Q: A lone methionine, with acidic side chains on either side, stands out in this site on a bacterial catechol 2,3-dioxygenase.

The target sequence is: MKKSFIKKIDHLVLTTSDCNRFLDFYEKLGFIIKKEIHRAEMFAGDFKINVHYLGNELQPHALNVQVGSGDLCFEISGDLMEFKEFIEKQGIVVEEGIVCRHGVVGEMYSIYLRDPEGNLLEFSSYDIEKNIHY

The starting minibinder, 75 residues long, is: NDDNLTPEERVARLRALLAELEALYAGRGDEVAQRDIAQYRKFLSEQDGGEPLDKTPYLIHRRFILRDIEKARAQ

This is the structural model for those sequences.
């Protein structure tokens, strides 16, 4: 088996035209927000998302920056039903789910929603035992 | 006993639970509940393709539908 020099994704970049609304939304999802004058950072688990402000992106940045082009899947820890209820109580709309998908580890169950820029966010659990009982 | 259901019985059980949930929300303007009902209908319509419904997806959907029934009855 070949070894890879690439270990993991350390972080991603998302761009927003309305930083306060965007950061508030991700804080409701459970991200820890660090807002600075010219950028923001959002932390969850062992990764972060760097946030650029549309039109004032820090260099270097993607060649073709566009808001709303993100399509991301986050693995959750714990119970998908509990997570779904947690975000719905905060007014977040679940657009699709519960559905079976295939992630890097195997079968997982997912819900989908949109952030304020229209990025597609999938939240998935591999923990089948927690999701069939409780 | 859910452990002994055939795939066809699993589908029939979920359809019965969904019908109960639909009846509980009939005439109510609960958009979250109606969106969830639509997702359960979509899942069940996909079972008409002849693939057997395995135990795991059955149990997950049963759990979610039963929880929604419980919430509807508590209102």
């Amino acid at each position: 088996m070949k070894k890879s020099f690439i270990k993991k994704i350390d972080h991603l970049v998302l761009t927003t035209s309305d930083c306060n609304r965007f950061l508030d939304f991700y804080e409701k999802l459970g991200f820890i927000i660090k807002k600075e004058i010219h950028r923001a950072e959002m932390f969850a688990g062992d990764f972060k998302i760097n946030v650029h402000y549309l039109g004032n992106e820090l260099q270097p940045h993607a060649l073709n920056v566009q808001v709303g082009s993100g399509d991301l899947c986050f693995e959750i820890s714990g119970d998908l039903m509990e997570f779904k209820e947690f975000i719905e109580k905060q007014g977040i709309v679940v657009e699709e789910g519960i559905v079976c998908r295939h992630g890097v580890v195997g079968e997982m169950y997912s819900i989908y929603l949109r952030d304020p820029e229209g990025n597609l966010l999938e939240f998935s659990s591999y923990d089948i035992e927690k999701n069939i009982h409780y | 006993n859910d452990d002994n259901l055939t795939p066809e019985e699993r589908v029939a059980r979920l359809r019965a639970l969904l019908a109960e949930l639909e009846a509980l929300y009939a005439g109510r303007g609960d958009e979250v509940a109606q969106r969830d009902i639509a997702q359960y209908r979509k899942f069940l319509s996909e079972q008409d393709g002849g693939e057997p419904l395995d135990k795991t997806p059955y149990l997950i959907h049963r759990r979610f539908i039963l929880r929604d029934i419980e919430k509807a009855r508590a209102q």

How do they meet?

A: All structures and outcomes here come from computer prediction, with no experiment to confirm them. The methionine is target M81, and binder helix 3 lies across it, between target E85 and the chain's end around I132. Binder helix 2 meets target K84 and the loop from V93 to G97. The starting design is the running best for now.

Q: Could R35I boost the binder's affinity for the target?

A: No, it is predicted to reduce binding sharply. Binder R35, on helix 2, rests against target V93, and with isoleucine no reliable bound arrangement emerges. A short, branched side chain may lack the reach this position needs.

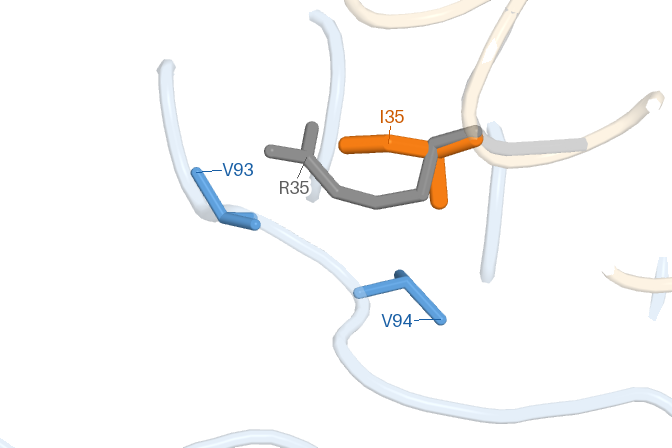
R35I on the earlier pose, with the old side chain gray, the new one orange and target V93 and V94 blue. Each close-up shows one of several predicted models, with close polar atoms joined by dashes; some don't hold up in repeat predictions, and the text doesn't count them.

Q: Describe how R35L/L59F/R67Y/K71M binds compared with the running best.

A: It is predicted to bind far more weakly, and its placement is uncertain. Binder R67 and K71 form salt bridges with target E85, which tyrosine and methionine cannot do. That may be costly, but the side chains facing target V93 and I132 change too.

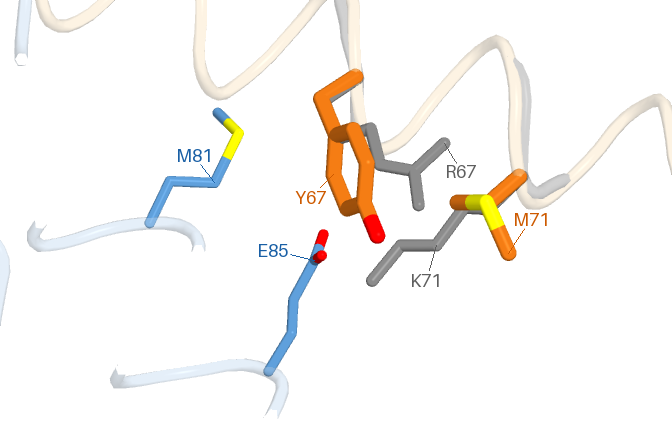
R67Y and K71M, overlaid on the earlier pose beside target M81 and E85.

Q: Can I order R63V without worrying about losing binding?

A: No, expect a steep drop. Binder R63 pairs with target D79, lies against M81 and N131 through Y134, and hydrogen-bonds to the backbone of K130, N131 and H133. Valine has no charge, little reach and no side-chain donors, which probably explains why the variant finds no convincing fit.

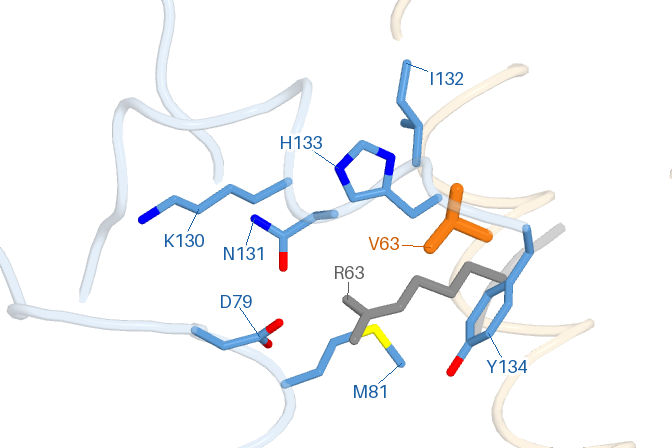
R63V among target D79, M81 and K130 through Y134.

Q: Does Q39M/L59V/R63A/K71R outperform the running best?

A: No, it underperforms badly in the prediction, with no dependable docking. Losing the binder's R63 network is a likely cause. However, Q39M also removes the amide that bonds to the backbone of target G97, and no mutation is isolated here.

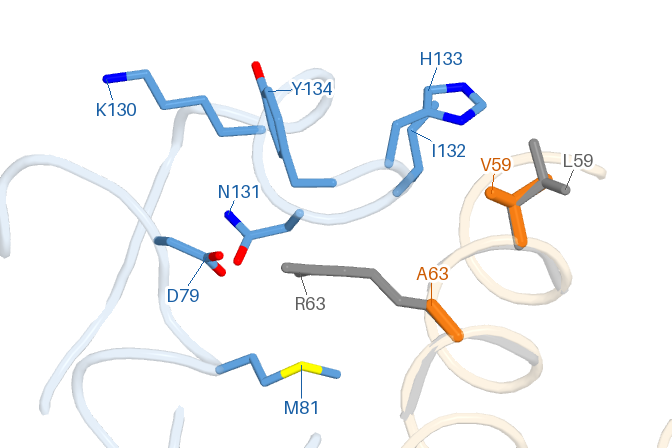
R63A and L59V on the earlier pose, with target D79, M81 and K130 through Y134.

Q: Compare P57D/F64V/R67E/K71D with the running best: which binds more tightly?

A: The running best, by a wide predicted margin; the variant cannot be placed with confidence. Acids replace the binder's positive partners for target E85 and would probably repel it. F64V also removes a ring that covers target M81 and I98.

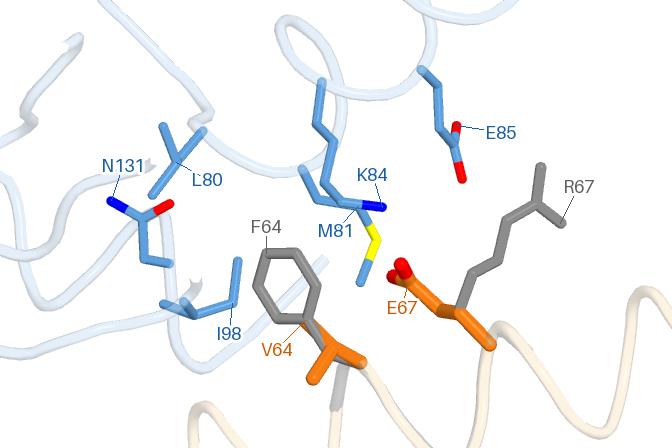
F64V and R67E on the earlier pose, near target M81, E85 and I98.

Q: Could Y25N boost affinity?

A: Yes, it is predicted to boost binding, and it becomes the running best. Binder position 25, on helix 1, makes no lasting target contact as either tyrosine or asparagine, so the contacts do not explain the gain.

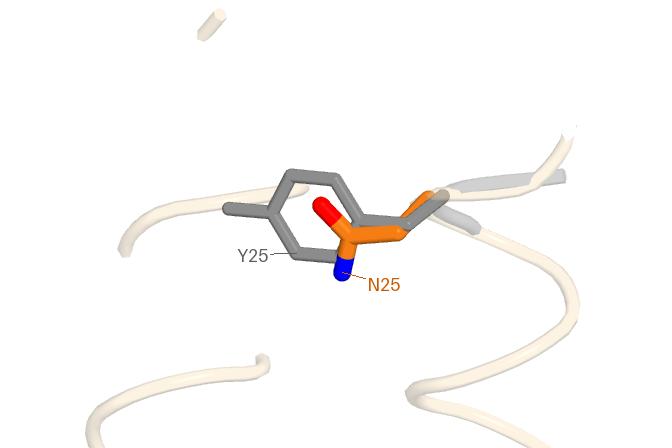
Y25N, with no target residue near enough to draw.

Q: Describe how Q39N binds compared with this new running best.

A: Its predicted binding is about the same, so it is not kept. Binder Q39 lies against target E96 and G97 and bonds to the G97 backbone, while the shorter asparagine only grazes that loop. A new backbone hydrogen bond from binder L66 to target Y134 may compensate.

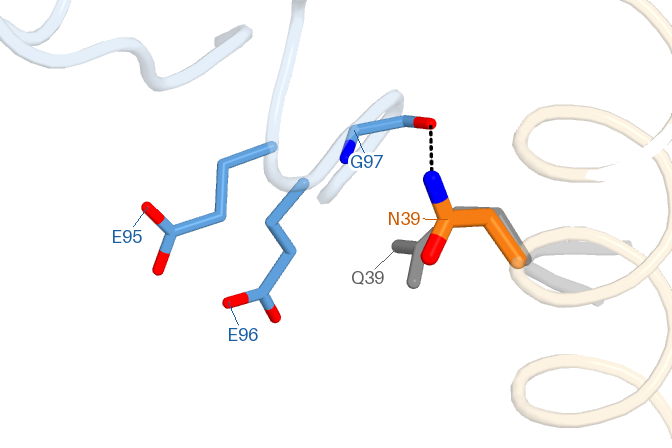
Q39N beside target E95, E96 and G97.

Q: Can I order R35H/T56S/R67K without losing binding?

A: No, computed binding falls a long way, and no clear bound position remains. Binder R35 meets target V93, T56 brushes I128 and I132, and R67 engages M81 and E85. Lysine keeps the charge at 67, but the shapes of all three side chains change, and their effects cannot be separated.

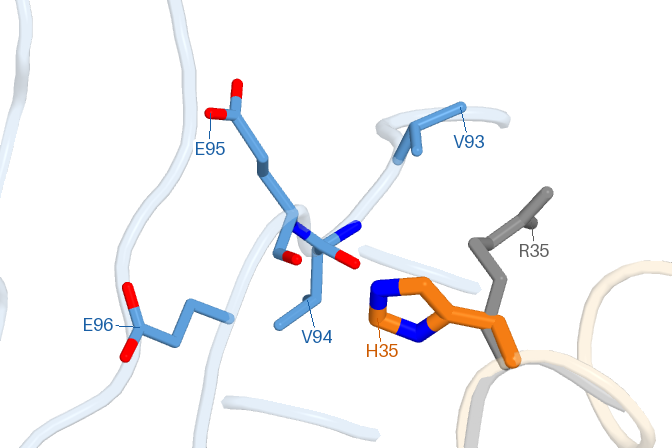
R35H, overlaid on the earlier pose beside target V93 through E96.

Q: Does N4D/V32A/Q39N/H61Y outperform the running best?

A: Yes, it is predicted to, and all four mutations carry forward. Binder H61 hardly reaches target I98, whereas Y61 sits against it and hydrogen-bonds to its backbone. Binder N39 now bonds to the backbone of target G97 and I98, while D4 and A32 in the binder make no steady contact. Since Q39N alone is neutral, the tyrosine may be helping, perhaps together with it.

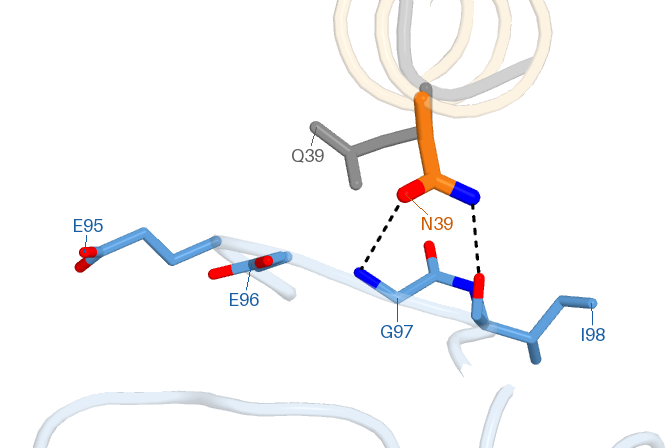
Q39N alongside target E95 through I98.

Q: Which binds more tightly, N39A/P57L/R63K/K71R or the running best?

A: The running best is predicted to be far tighter, and the variant has no trustworthy placement. Alanine cannot make the side-chain hydrogen bonds of binder N39. Lysine at 63 stays positive but lacks arginine's flat, donor-rich tip, so charge alone may be insufficient, though the accompanying mutations leave that open.

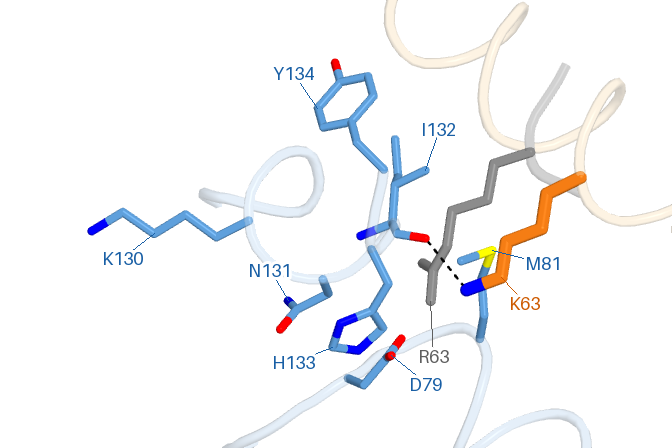
R63K with target D79, M81 and K130 through Y134.

Q: Could I60A boost affinity?

A: No, predicted binding is much weaker. Binder I60 nestles among target Y109, N131 and I132, and alanine reaches only Y109. Binder F64 gains contact with Y109, but R63 no longer presses on target M81, nor R67 on E85. Isoleucine's bulk seems to help seat the whole helix.

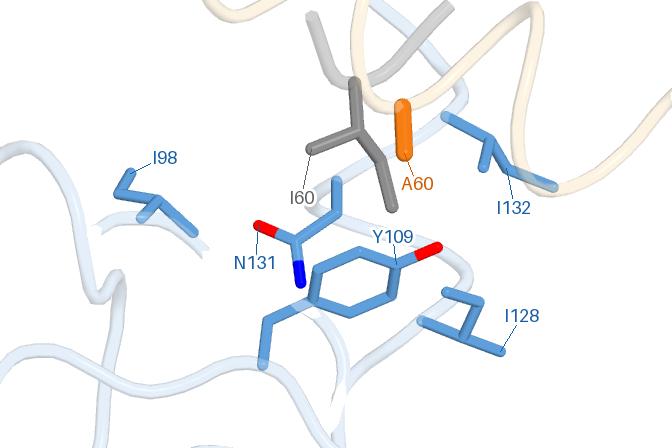
I60A near target Y109, N131 and I132.

Q: Describe how R35E/I60A/R63H/K71A binds compared with the running best.

A: It is modelled as binding far more weakly, and in a different orientation. Binder positions 35 and 71 lose their partners, A60 moves to target I32 and F43, and H63 to target E41 and F43. Too little of the original interface probably survives to hold the binder there.

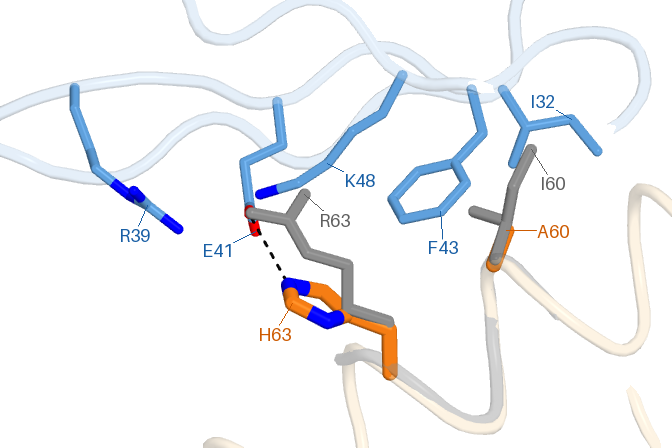
R63H and I60A near target I32, E41 and F43, with the old binder laid onto the new pose.

Q: Can I order Q47R without worrying about binding?

A: Yes, binding is expected to hold steady, though the running best keeps Q47. Neither side chain at this helix 2 position has a stable target contact, so the added charge appears to matter little.

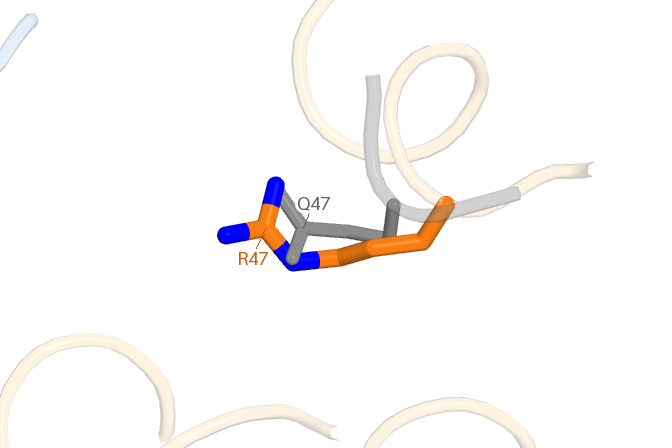
Q47R, with no target residue within drawing range.

Q: Does P57E outperform the running best?

A: No, it is predicted to underperform greatly. Proline and glutamate both just skim target Y109, yet farther along helix 3, binder K71 loses its salt bridge with target E85. Proline's rigidity may help orient the helix; the local contacts offer no explanation.

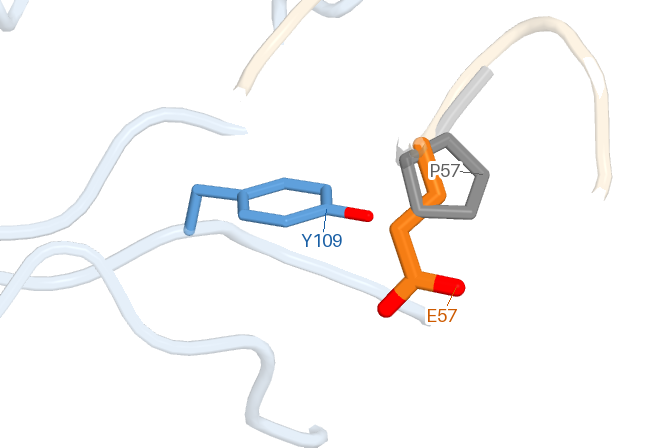
P57E next to target Y109.

Q: Compare A16E/F64Y/D68N with the running best: which binds more tightly?

A: The variant does, in the prediction, and it becomes the running best. Binder Y64 keeps the ring's contact with target M81 and I98 and adds a hydrogen bond to the M81 backbone. Binder T56 also settles against target I128. The new hydroxyl is a plausible cause, since binder E16 and N68 make no steady contact, but it is not tested alone.

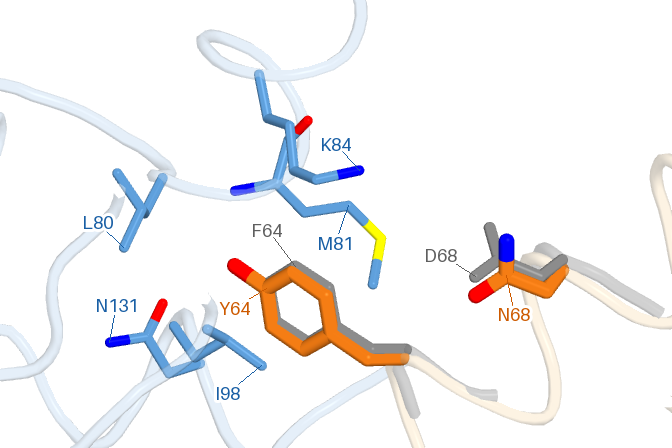
F64Y and D68N, with target M81, K84 and I98.

Q: Could T56E/I60V/R67F boost affinity?

A: No, a large loss is predicted. Binder E56 brings negative charge near target E107, V60 falls short of target I132, and F67 keeps contact with target M81 but cannot form the E85 salt bridge. Binder Y61 also stops resting on target I98, and Y64 loses its hydrogen bond. Any of these could contribute.

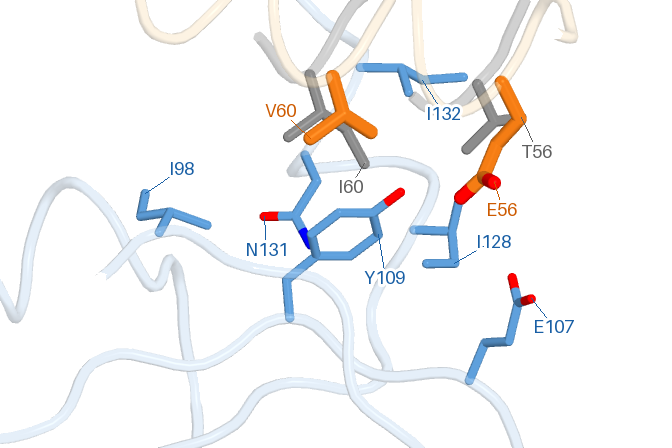
I60V and T56E near target E107, Y109, I128 and I132.

Q: Describe how E8A/N39A/T56A/I60F binds compared with the running best.

A: Its computed binding is far weaker, with no well-defined complex. The alanines remove binder N39's bonding amide and trim T56, which meets target I128; binder E8 has no regular partner to lose. Phenylalanine may also be too bulky for the space that I60 fills.

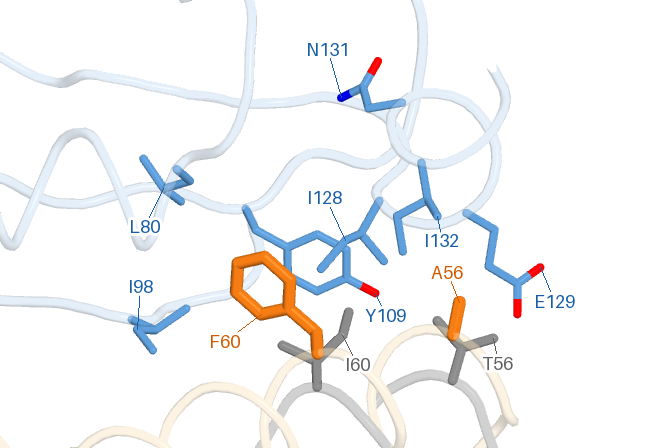
I60F and T56A beside target Y109, I128, N131 and I132.

Q: Can I order T56K/L59R/I60R/K71R without losing binding?

A: No, binding is expected to drop heavily. Binder R60 gains a salt bridge with target D127, but positions 56, 59 and 60 give up their hold on target I128 and I132. Binder R71 still pairs with target E85 while approaching the positive K89. Binder K42 loses its salt bridge, and Y61 and R63 lose some close packing. A new charge pair seems a poor trade for hydrophobic fit.

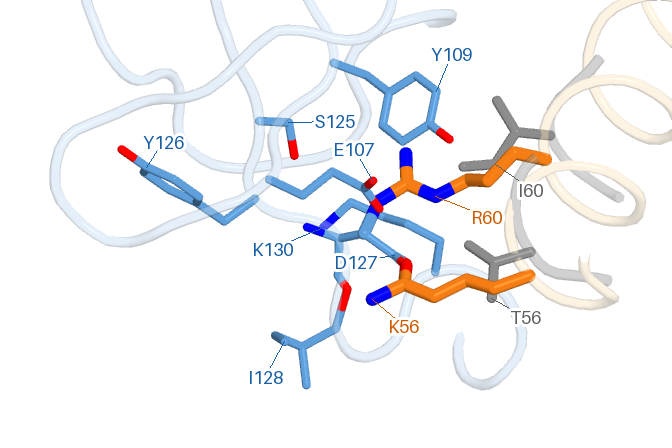
I60R and T56K near target Y109, D127 and I128.

Q: Which design is best overall?

A: The one carrying N4D/A16E/Y25N/V32A/Q39N/H61Y/F64Y/D68N. It is predicted to bind far better than the start, with a confidently modelled interface.

Its sequence is: NDDDLTPEERVARLRELLAELEALNAGRGDEAAQRDIANYRKFLSEQDGGEPLDKTPYLIYRRYILRNIEKARAQ

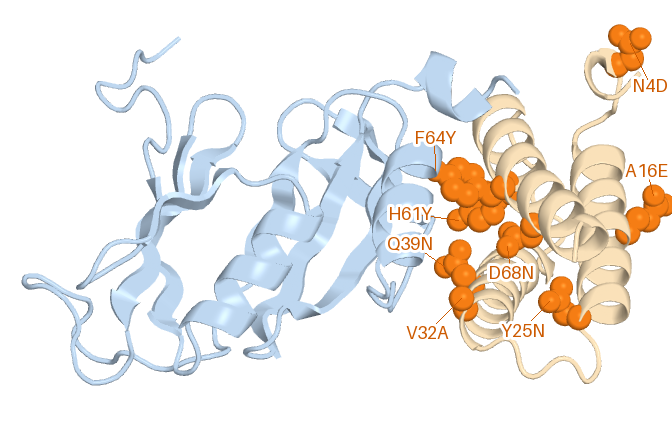
The final complex, with the target pale blue, the binder pale orange and side chains that differ from the start as orange spheres.

Q: What does this target want from a binder?

A: The predictions favor a helix 3 anchored by arginine at 63, reaching target D79, M81 and the terminal backbone, and isoleucine at 60, fitted among target Y109, N131 and I132. Single mutations support both, along with binder P57 and, on helix 2, R35 against target V93.

On the less direct evidence of combined mutations, they favor tyrosines at binder 61 and 64 and an amide at 39, all bonding to target backbone. They also favor uncharged T56 and L59 against target I128 and I132, and positive side chains at 67 and 71 for target E85. Binder D36 and K42 pair with target K84 and E96, though neither is varied.

The changes to avoid, by these predictions, are shrinking the anchors, replacing the proline, putting acids opposite target E85 or E107, and covering the hydrophobic patch around target I132 with charged side chains.